# Antibody Fv substitutions against basic blue protein

The target is basic blue protein: MAQGSGSASQAKFWVALLFCFLVFWENVDAATYTVGGSNGWTFNMATWPRGKRFRAGDTLFFKYDATIHNVVAVNRGGYRSCITPAGAKVYKSGKDEVKLGKGMNYFICNIAGHCESGMKIAINAV

The starting Fv, numbered sequentially along each chain: VH: QVQLVQSGAEVKKPGASVKVSCKASGYTFTYPYMNWMRQAPGQGLEWMGWIITNNGFTKYADKFQGRVTFTLDTSISTAYMELSRLRSDDTAVYYCARGGKNGIHLAYWGQGTLVTVSS VL: DVVMTQSPLSLPVTLGQPASISCRSSQSLLNNNGNNMLHWYLQKPGQSPQLLIYKASNRYSGVPDRFSGSGSGTDFTLKISRVEAEDVGVYYCMQTVTGTLTFGQGTKLEIK

Co-folded model of the target and the binder:
């Protein structure tokens, strides 16, 4: 008598665990975003992140002409003032993949005049 | 073939303003700086500033800050330089020059515009 | 501001002989990508300036191979291996490392 009831409850429990595991699996999938889309990493980029949802662990792909640009991970002050902080990570391959950390992520081109000309992005990754 | 064609020579009185145009044609490149320079008679080249043709951001040399304005009319591919409160030492040939590949700021030059300021 | 100093300011030269022009800057012209942002221009009599050399040592399209540039940091040189009559004019060095542009005073090359 109790065996039958316990078996049905255990089956429902395992189905619930499987469903939670599948939902969890979907939530850990990382995405890759090509910065600037088909235009790539260039001037006037501050509005590119608009309308996108970024998560920690997502990857930004920066494609650009490495003879004229770079990518520099900066802090909030560096983003606002176009100033590279000491020890900032610099990417200059022209095809850089950068993983987003949780919270605000800031990137500029620090070739003189480029950040001031809108070659900058600010991204909140949840 | 990139060409920059500037407006014709101008004669102005002290205290007036001048507006020089620079029309671009044949352009296909990624470095969007338009620069303005001048050269007084018998003198060297002097940079006045730049404008970014795809967002309108400007940088003016300190000497000209407050007297010079750069503008764009993108519908006709034309940049403008306006210099106000002219004085006799503003007599010069004024050049526009546009960026090119490889981070070059002054790859293509206009033919120059003589502005003469005399009483 | 970056100060650009050219030497000599006047350069009389015999046809077929080499010529050399020096440009010195008050600060390094090496940018954050490791390029020397020093460029050379020629202004022939009655003409607009034309680009000869970009990023210290790269000849621009159509520039004869008798022109060469060298140097790094603060000291740069333009060389003409054999001067021809068409090389007459004023030579300028110019920097772009700071996002503002600065020209040297110019070097007037003349055939003597």
């Amino acid at each position: 008598m109790a065996q039958g009831s316990g078996s049905a409850s255990q089956a429902k429990f395992w189905v619930a665990l499987l469903f939670c595991f599948l939902v969890f699996w979907e939530n850990v999938d990382a995405a890759t975003y090509t910065v600037g889309g088909s235009n790539g990493w260039t001037f006037n980029m501050a509005t590119w992140p608009r309308g996108k949802r970024f998560r920690a662990g997502d990857t930004l792909f920066f494609k650009y002409d490495a003879t004229i640009h770079n990518v520099v991970a900066v802090n909030r002050g560096g983003y606002r003032s176009c100033i590279t902080p000491a020890g900032a990570k610099v990417y200059k391959s022209g095809k850089d993949e950068v993983k987003l950390g949780k919270g605000m992520n800031y990137f500029i081109c620090n070739i003189a005049g480029h950040c001031e000309s809108g070659m900058k992005i600010a991204i909140n990754a949840v | 073939q990139v060409q920059l064609v500037q407006s014709g020579a101008e004669v102005k009185k002290p205290g007036a303003s001048v507006k020089v145009s620079c029309k671009a044609s044949g352009y296909t490149f990624t470095y969007p700086y338009m620069n303005w320079m001048r050269q007084a008679p018998g003198q060297g080249l002097e940079w006045m500033g730049w404008i970014i043709t795809n967002n309108g951001f400007t940088k003016y040399a300190d000497k000209f800050q407050g007297r010079v304005t750069f503008t764009l009319d993108t519908s006709i591919s034309t940049a403008y330089m306006e210099l106000s409160r002219l004085r006799s030492d503003d007599t010069a040939v004024y050049y526009c020059a546009r960026g090119g590949k490889n981070g070059i700021h002054l790859a293509y030059w206009g033919q120059g515009t003589l502005v003469t300021v005399s009483s | 501001d970056v100060v650009m100093t050219q030497s000599p300011l006047s350069l009389p030269v015999t046809l077929g002989q080499p010529a050399s022009i020096s440009c010195r800057s008050s600060q390094s012209l090496l940018n954050n990508n490791g390029n020397n942002m020093l460029h050379w221009y020629l202004q022939k009599p009655g003409q607009s300036p034309q680009l000869l050399i970009y990023k210290a040592s790269n000849r621009y399209s159509g520039v004869p191979d008798r022109f060469s540039g060298s140097g790094s940091g603060t000291d740069f040189t333009l060389k003409i291996s054999r001067v021809e009559a068409e090389d007459v004019g004023v030579y300028y060095c110019m920097q772009t490392v700071t996002g503002t542009l600065t020209f040297g005073q110019g070097t007037k090359l003349e055939i003597k």

Every structure and effect described here comes from computational prediction, not measurement.

## 1. VL N33D

Does VL N33D do anything to predicted binding? Yes, it weakens it, so the starting design remains the parent sequence. N33 hydrogen-bonds to target N70 and the H69 backbone and rests against I111. The mutant has no reliable pose, possibly because aspartate adds a charge and cannot donate hydrogen bonds as the amide does.

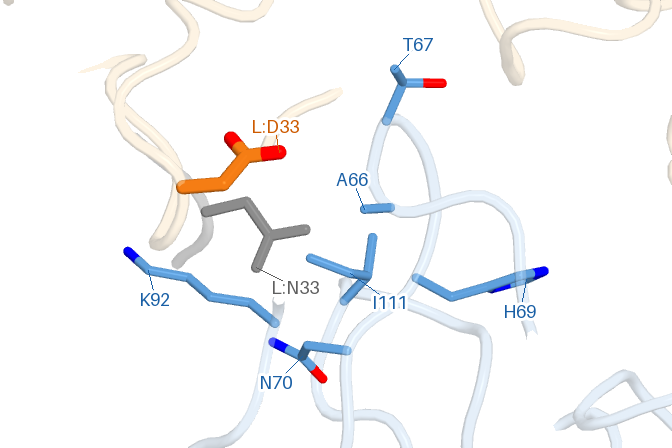
VL N33D overlaid on the parent's pose, with the old side chain gray, the new one orange and target residues, including H69, N70 and I111, blue. These views use one predicted model apiece and draw its polar contacts as dashes; a bond that most other predictions lack is treated as absent in the text.

## 2. VH G103A

Should VH G103A be kept or cut? Cut; modelled binding worsens. G103 only grazes target I68, yet with alanine the complex cannot be placed confidently. CDR-H3 may need glycine's small size or backbone freedom.

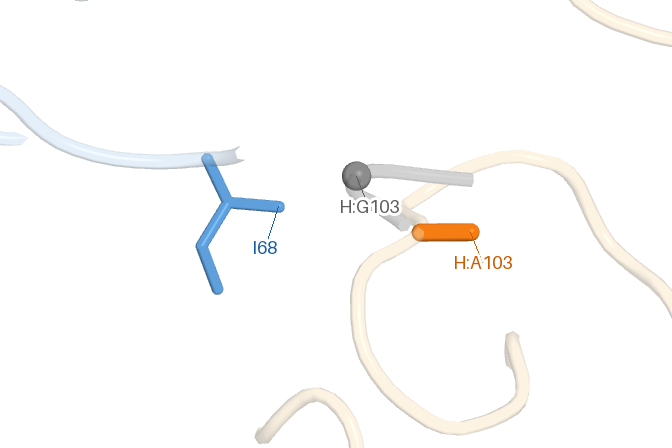
VH G103A with target I68.

## 3. VH Y33F

Is VH Y33F expected to improve, impair or maintain binding? It likely improves it greatly, and this mutant becomes the parent sequence. Tyrosine hydrogen-bonds to the backbone of target G113, whereas phenylalanine packs against target F43 and H114. Losing the hydroxyl may let the ring settle against these aromatic neighbors, outweighing the lost bond.

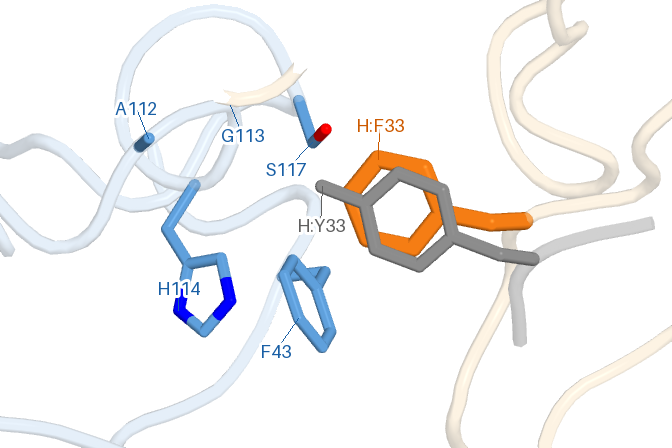
VH Y33F with target F43, G113 and H114.

## 4. VL N32T

Is VL N32T worth making? Probably, yes. A gain in binding is predicted, and the substitution is carried forward. Like asparagine, threonine touches and hydrogen-bonds to target N110. It gives up the bond to that residue's backbone but reaches target V90, while VL N33 loses contact with target I111. Threonine's methyl group plausibly suits the nonpolar valine.

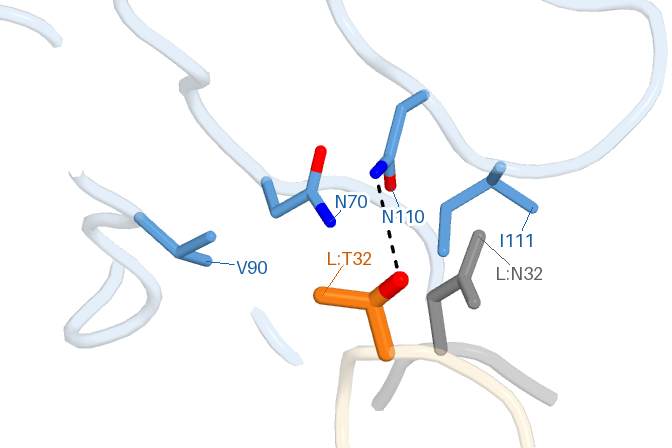
VL N32T with target V90 and N110.

## 5. VH P32V

Compared with the parent sequence, does VH P32V improve predicted binding? No, it declines sharply, so proline stays. P32 lies against target F43, while valine makes no lasting target contact. Both are nonpolar, which suggests that proline's ring shape or its restraint of the loop is what matters.

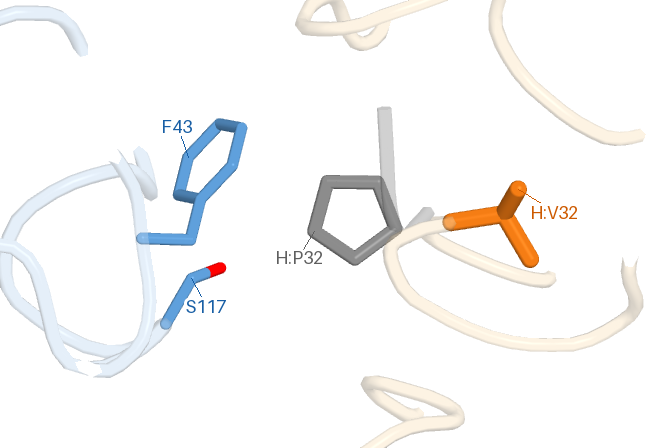
VH P32V with target F43 and S117.

## 6. VH F33H

Does VH F33H affect modelled binding at all? Yes, it weakens it greatly and is dropped. In the parent sequence, F33 now sits against target G113 and H114. Histidine keeps G113 and hydrogen-bonds to its backbone, but loses H114. Elsewhere, VL N33 regains target I111 and VH F57 loses target E116. As with tyrosine, a polar ring's hydrogen bond seems a poor trade for nonpolar packing.

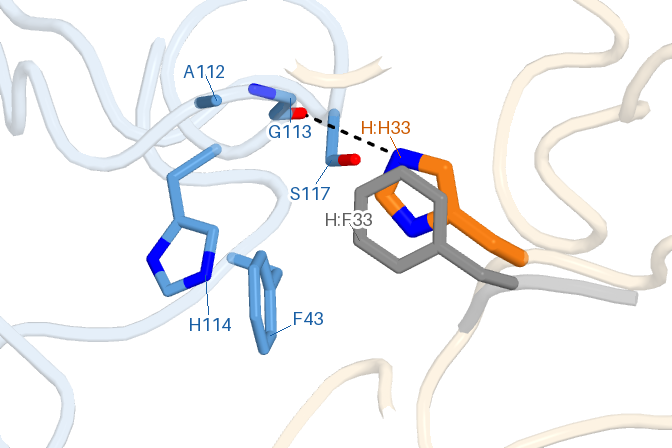
VH F33H with target G113 and H114.

## 7. VL N33R

What is the call on VL N33R: keep, cut or indifferent? Cut; computed binding is far worse. N33 nestles against target N70, hydrogen-bonding to it and to the H69 backbone, while the mutant's placement is uncertain. With both aspartate and arginine faring worse, this site appears to prefer a short, neutral amide.

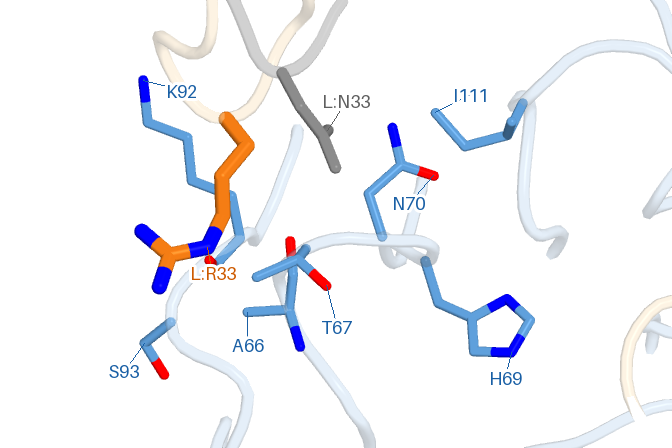
VL N33R with target H69 and N70.

## 8. VH F57W

Would VH F57W improve, impair or maintain binding? It is predicted to impair it severely, so phenylalanine stays. Either ring lies against target E116, and the contacts do not explain the loss.

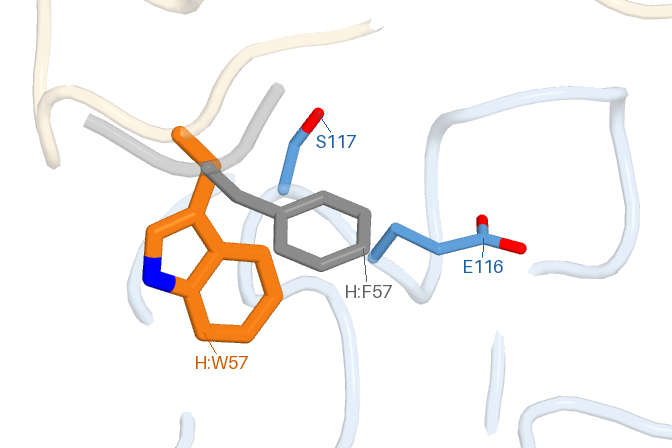
VH F57W with target E116 and S117.

## 9. VH I52F

Is VH I52F worth adopting? Probably not; binding is predicted to fall steeply. Isoleucine contacts target E116 and S117, while phenylalanine keeps S117 and exchanges E116 for F43. Meanwhile, VH Y31 loses target F43 and VH F33 loses target G113. The larger ring may crowd these CDR-H1 side chains out of position.

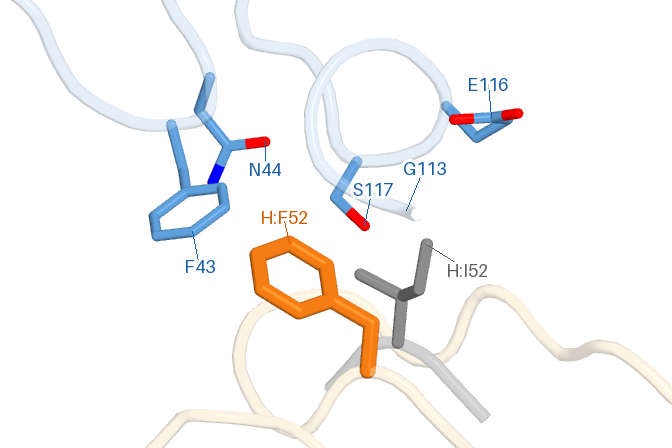
VH I52F with target F43, E116 and S117.

## 10. VH F33L

Is the VH F33L mutant predicted to bind better than the parent sequence? No, it does worse, and F33 is retained. Phenylalanine packs against target G113 and H114, but leucine merely brushes G113 and S117, and VH F57 loses target E116. Hydrophobicity alone seems insufficient, as a branched side chain lacks the ring's broad, flat face.

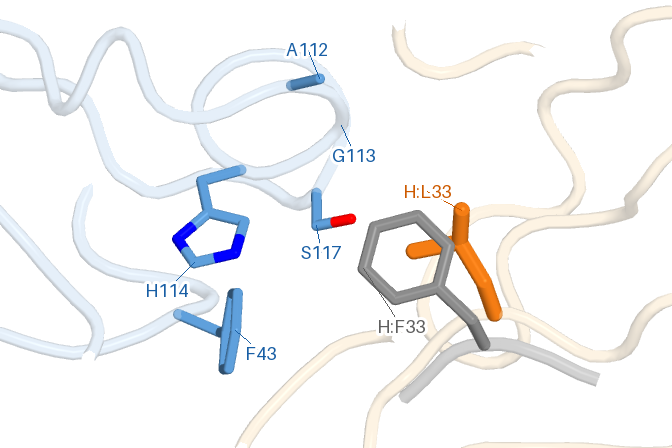
VH F33L with target G113, H114 and S117.

## 11. VL G99K

Does VL G99K change predicted binding? Yes, it strengthens it, and the substitution joins the parent sequence. Glycine scarcely reaches target A112. Lysine lies against A112 and E116 and forms a salt bridge with the latter. The gain plausibly comes from a long side chain that adds packing while bringing a positive charge to an acidic partner.

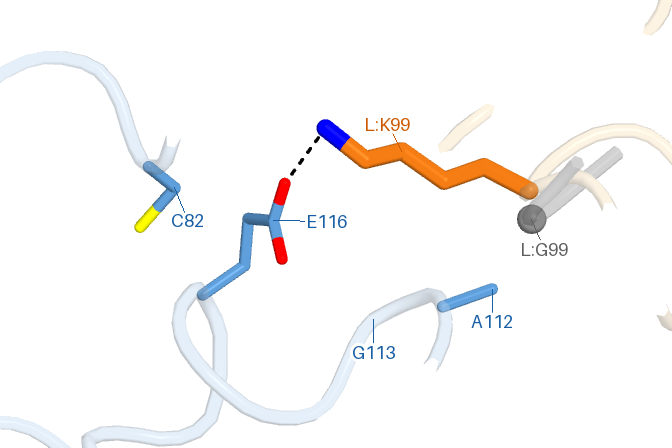
VL G99K with target A112 and E116.

## 12. VL T32S

Keep, cut or indifferent on VL T32S? Indifferent; modelled binding is about level, and the parent sequence keeps threonine. Serine preserves the contact with target V90 and the hydrogen bond to N110, losing only the packing against N110. Threonine's methyl group therefore looks dispensable, and the advantage over asparagine may lie in being small and carrying a hydroxyl.

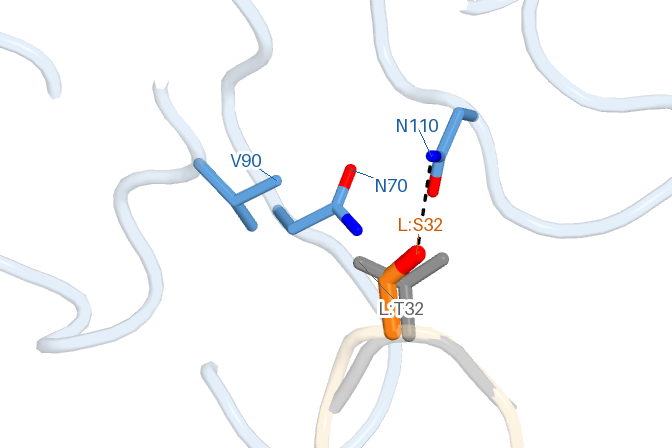
VL T32S with target V90 and N110.

## 13. VH G103L

Is VH G103L expected to raise, lower or maintain affinity? It likely lowers it, so glycine stays. Both residues only skim target I68. VH N54 gains a hydrogen bond to the target S117 backbone, but VH Y31 and F33 both lose target H114, including Y31's hydrogen bond. Added bulk here may disturb the neighboring loop's fit.

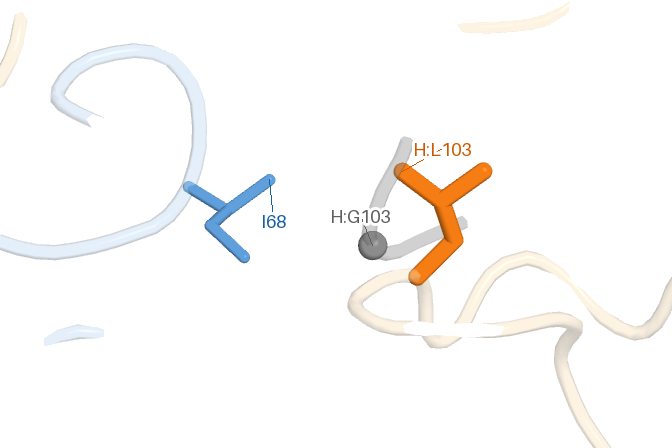
VH G103L with target I68.

## 14. VH P32A

Would VH P32A be worthwhile? Probably not; a large drop in binding is predicted, and it is set aside. Alanine loses proline's contact with target F43 and finds no stable replacement. VH Y31 also loses its packing against target F43 and H114 and its hydrogen bond to H114, suggesting that proline positions its neighbor.

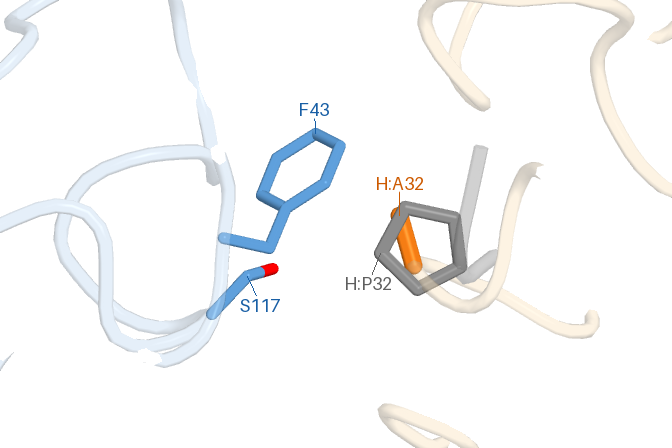
VH P32A with target F43 and S117.

## 15. VH P32Y

Against the parent sequence, does VH P32Y improve computed binding? No, it declines greatly, and proline is kept. Whereas P32 rests on target F43, the mutant yields no dependable pose from which to read contacts. Like valine and alanine, tyrosine probably cannot reproduce the loop shape that proline sets.

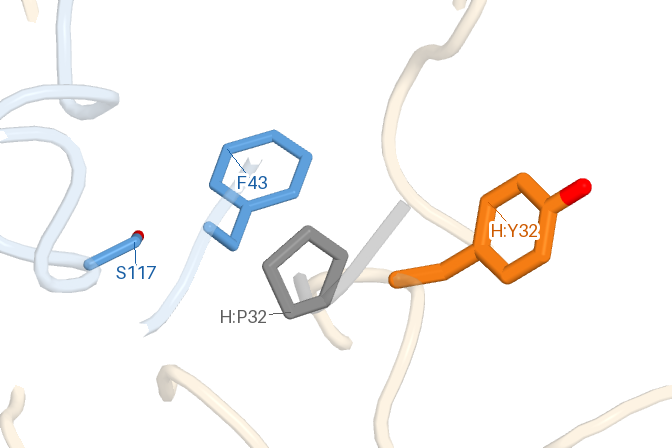
VH P32Y overlaid on the parent's pose, with target F43 and S117.

## What this target wants from a binder

The best design combines VH Y33F with VL N32T/G99K. It is predicted to bind far better than the start, with a confidently modelled interface.

Its sequence: VH: QVQLVQSGAEVKKPGASVKVSCKASGYTFTYPFMNWMRQAPGQGLEWMGWIITNNGFTKYADKFQGRVTFTLDTSISTAYMELSRLRSDDTAVYYCARGGKNGIHLAYWGQGTLVTVSS VL: DVVMTQSPLSLPVTLGQPASISCRSSQSLLNTNGNNMLHWYLQKPGQSPQLLIYKASNRYSGVPDRFSGSGSGTDFTLKISRVEAEDVGVYYCMQTVTKTLTFGQGTKLEIK

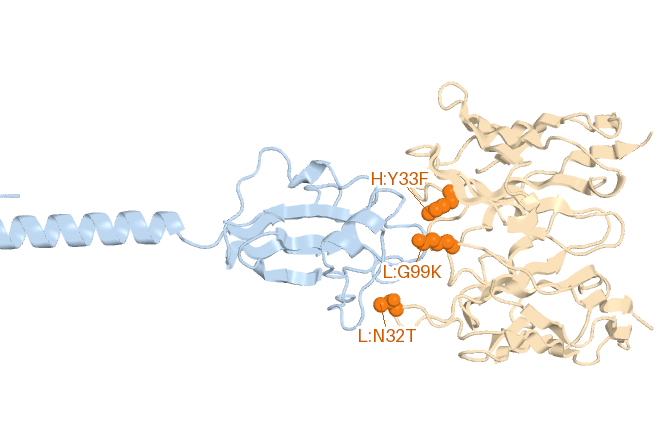
The final complex, with the target pale blue, the binder pale orange and the side chains of VH Y33F and VL N32T/G99K as orange spheres.

On VH, the predictions favor a run of rings against the target's loops: Y31 on F43 and H114, a rigid P32 on F43, and a nonpolar aromatic F33 on G113 and H114. In CDR-H2, aliphatic I52 meets target E116 and S117, N54 touches target N44, and N55 hydrogen-bonds to the target E116 backbone.

On VL, they favor polar side chains: threonine or serine at 32 for target V90 and N110, and asparagine at 33 for target N70 and the A66 and H69 backbones. VL K55 hydrogen-bonds to the target T67 backbone, and a lysine at VL 99 pairs with target E116.

The predictions argue against replacing VH P32 or G103, putting a polar ring or leucine at VH 33, enlarging VH I52 or F57, and placing a charge at VL 33.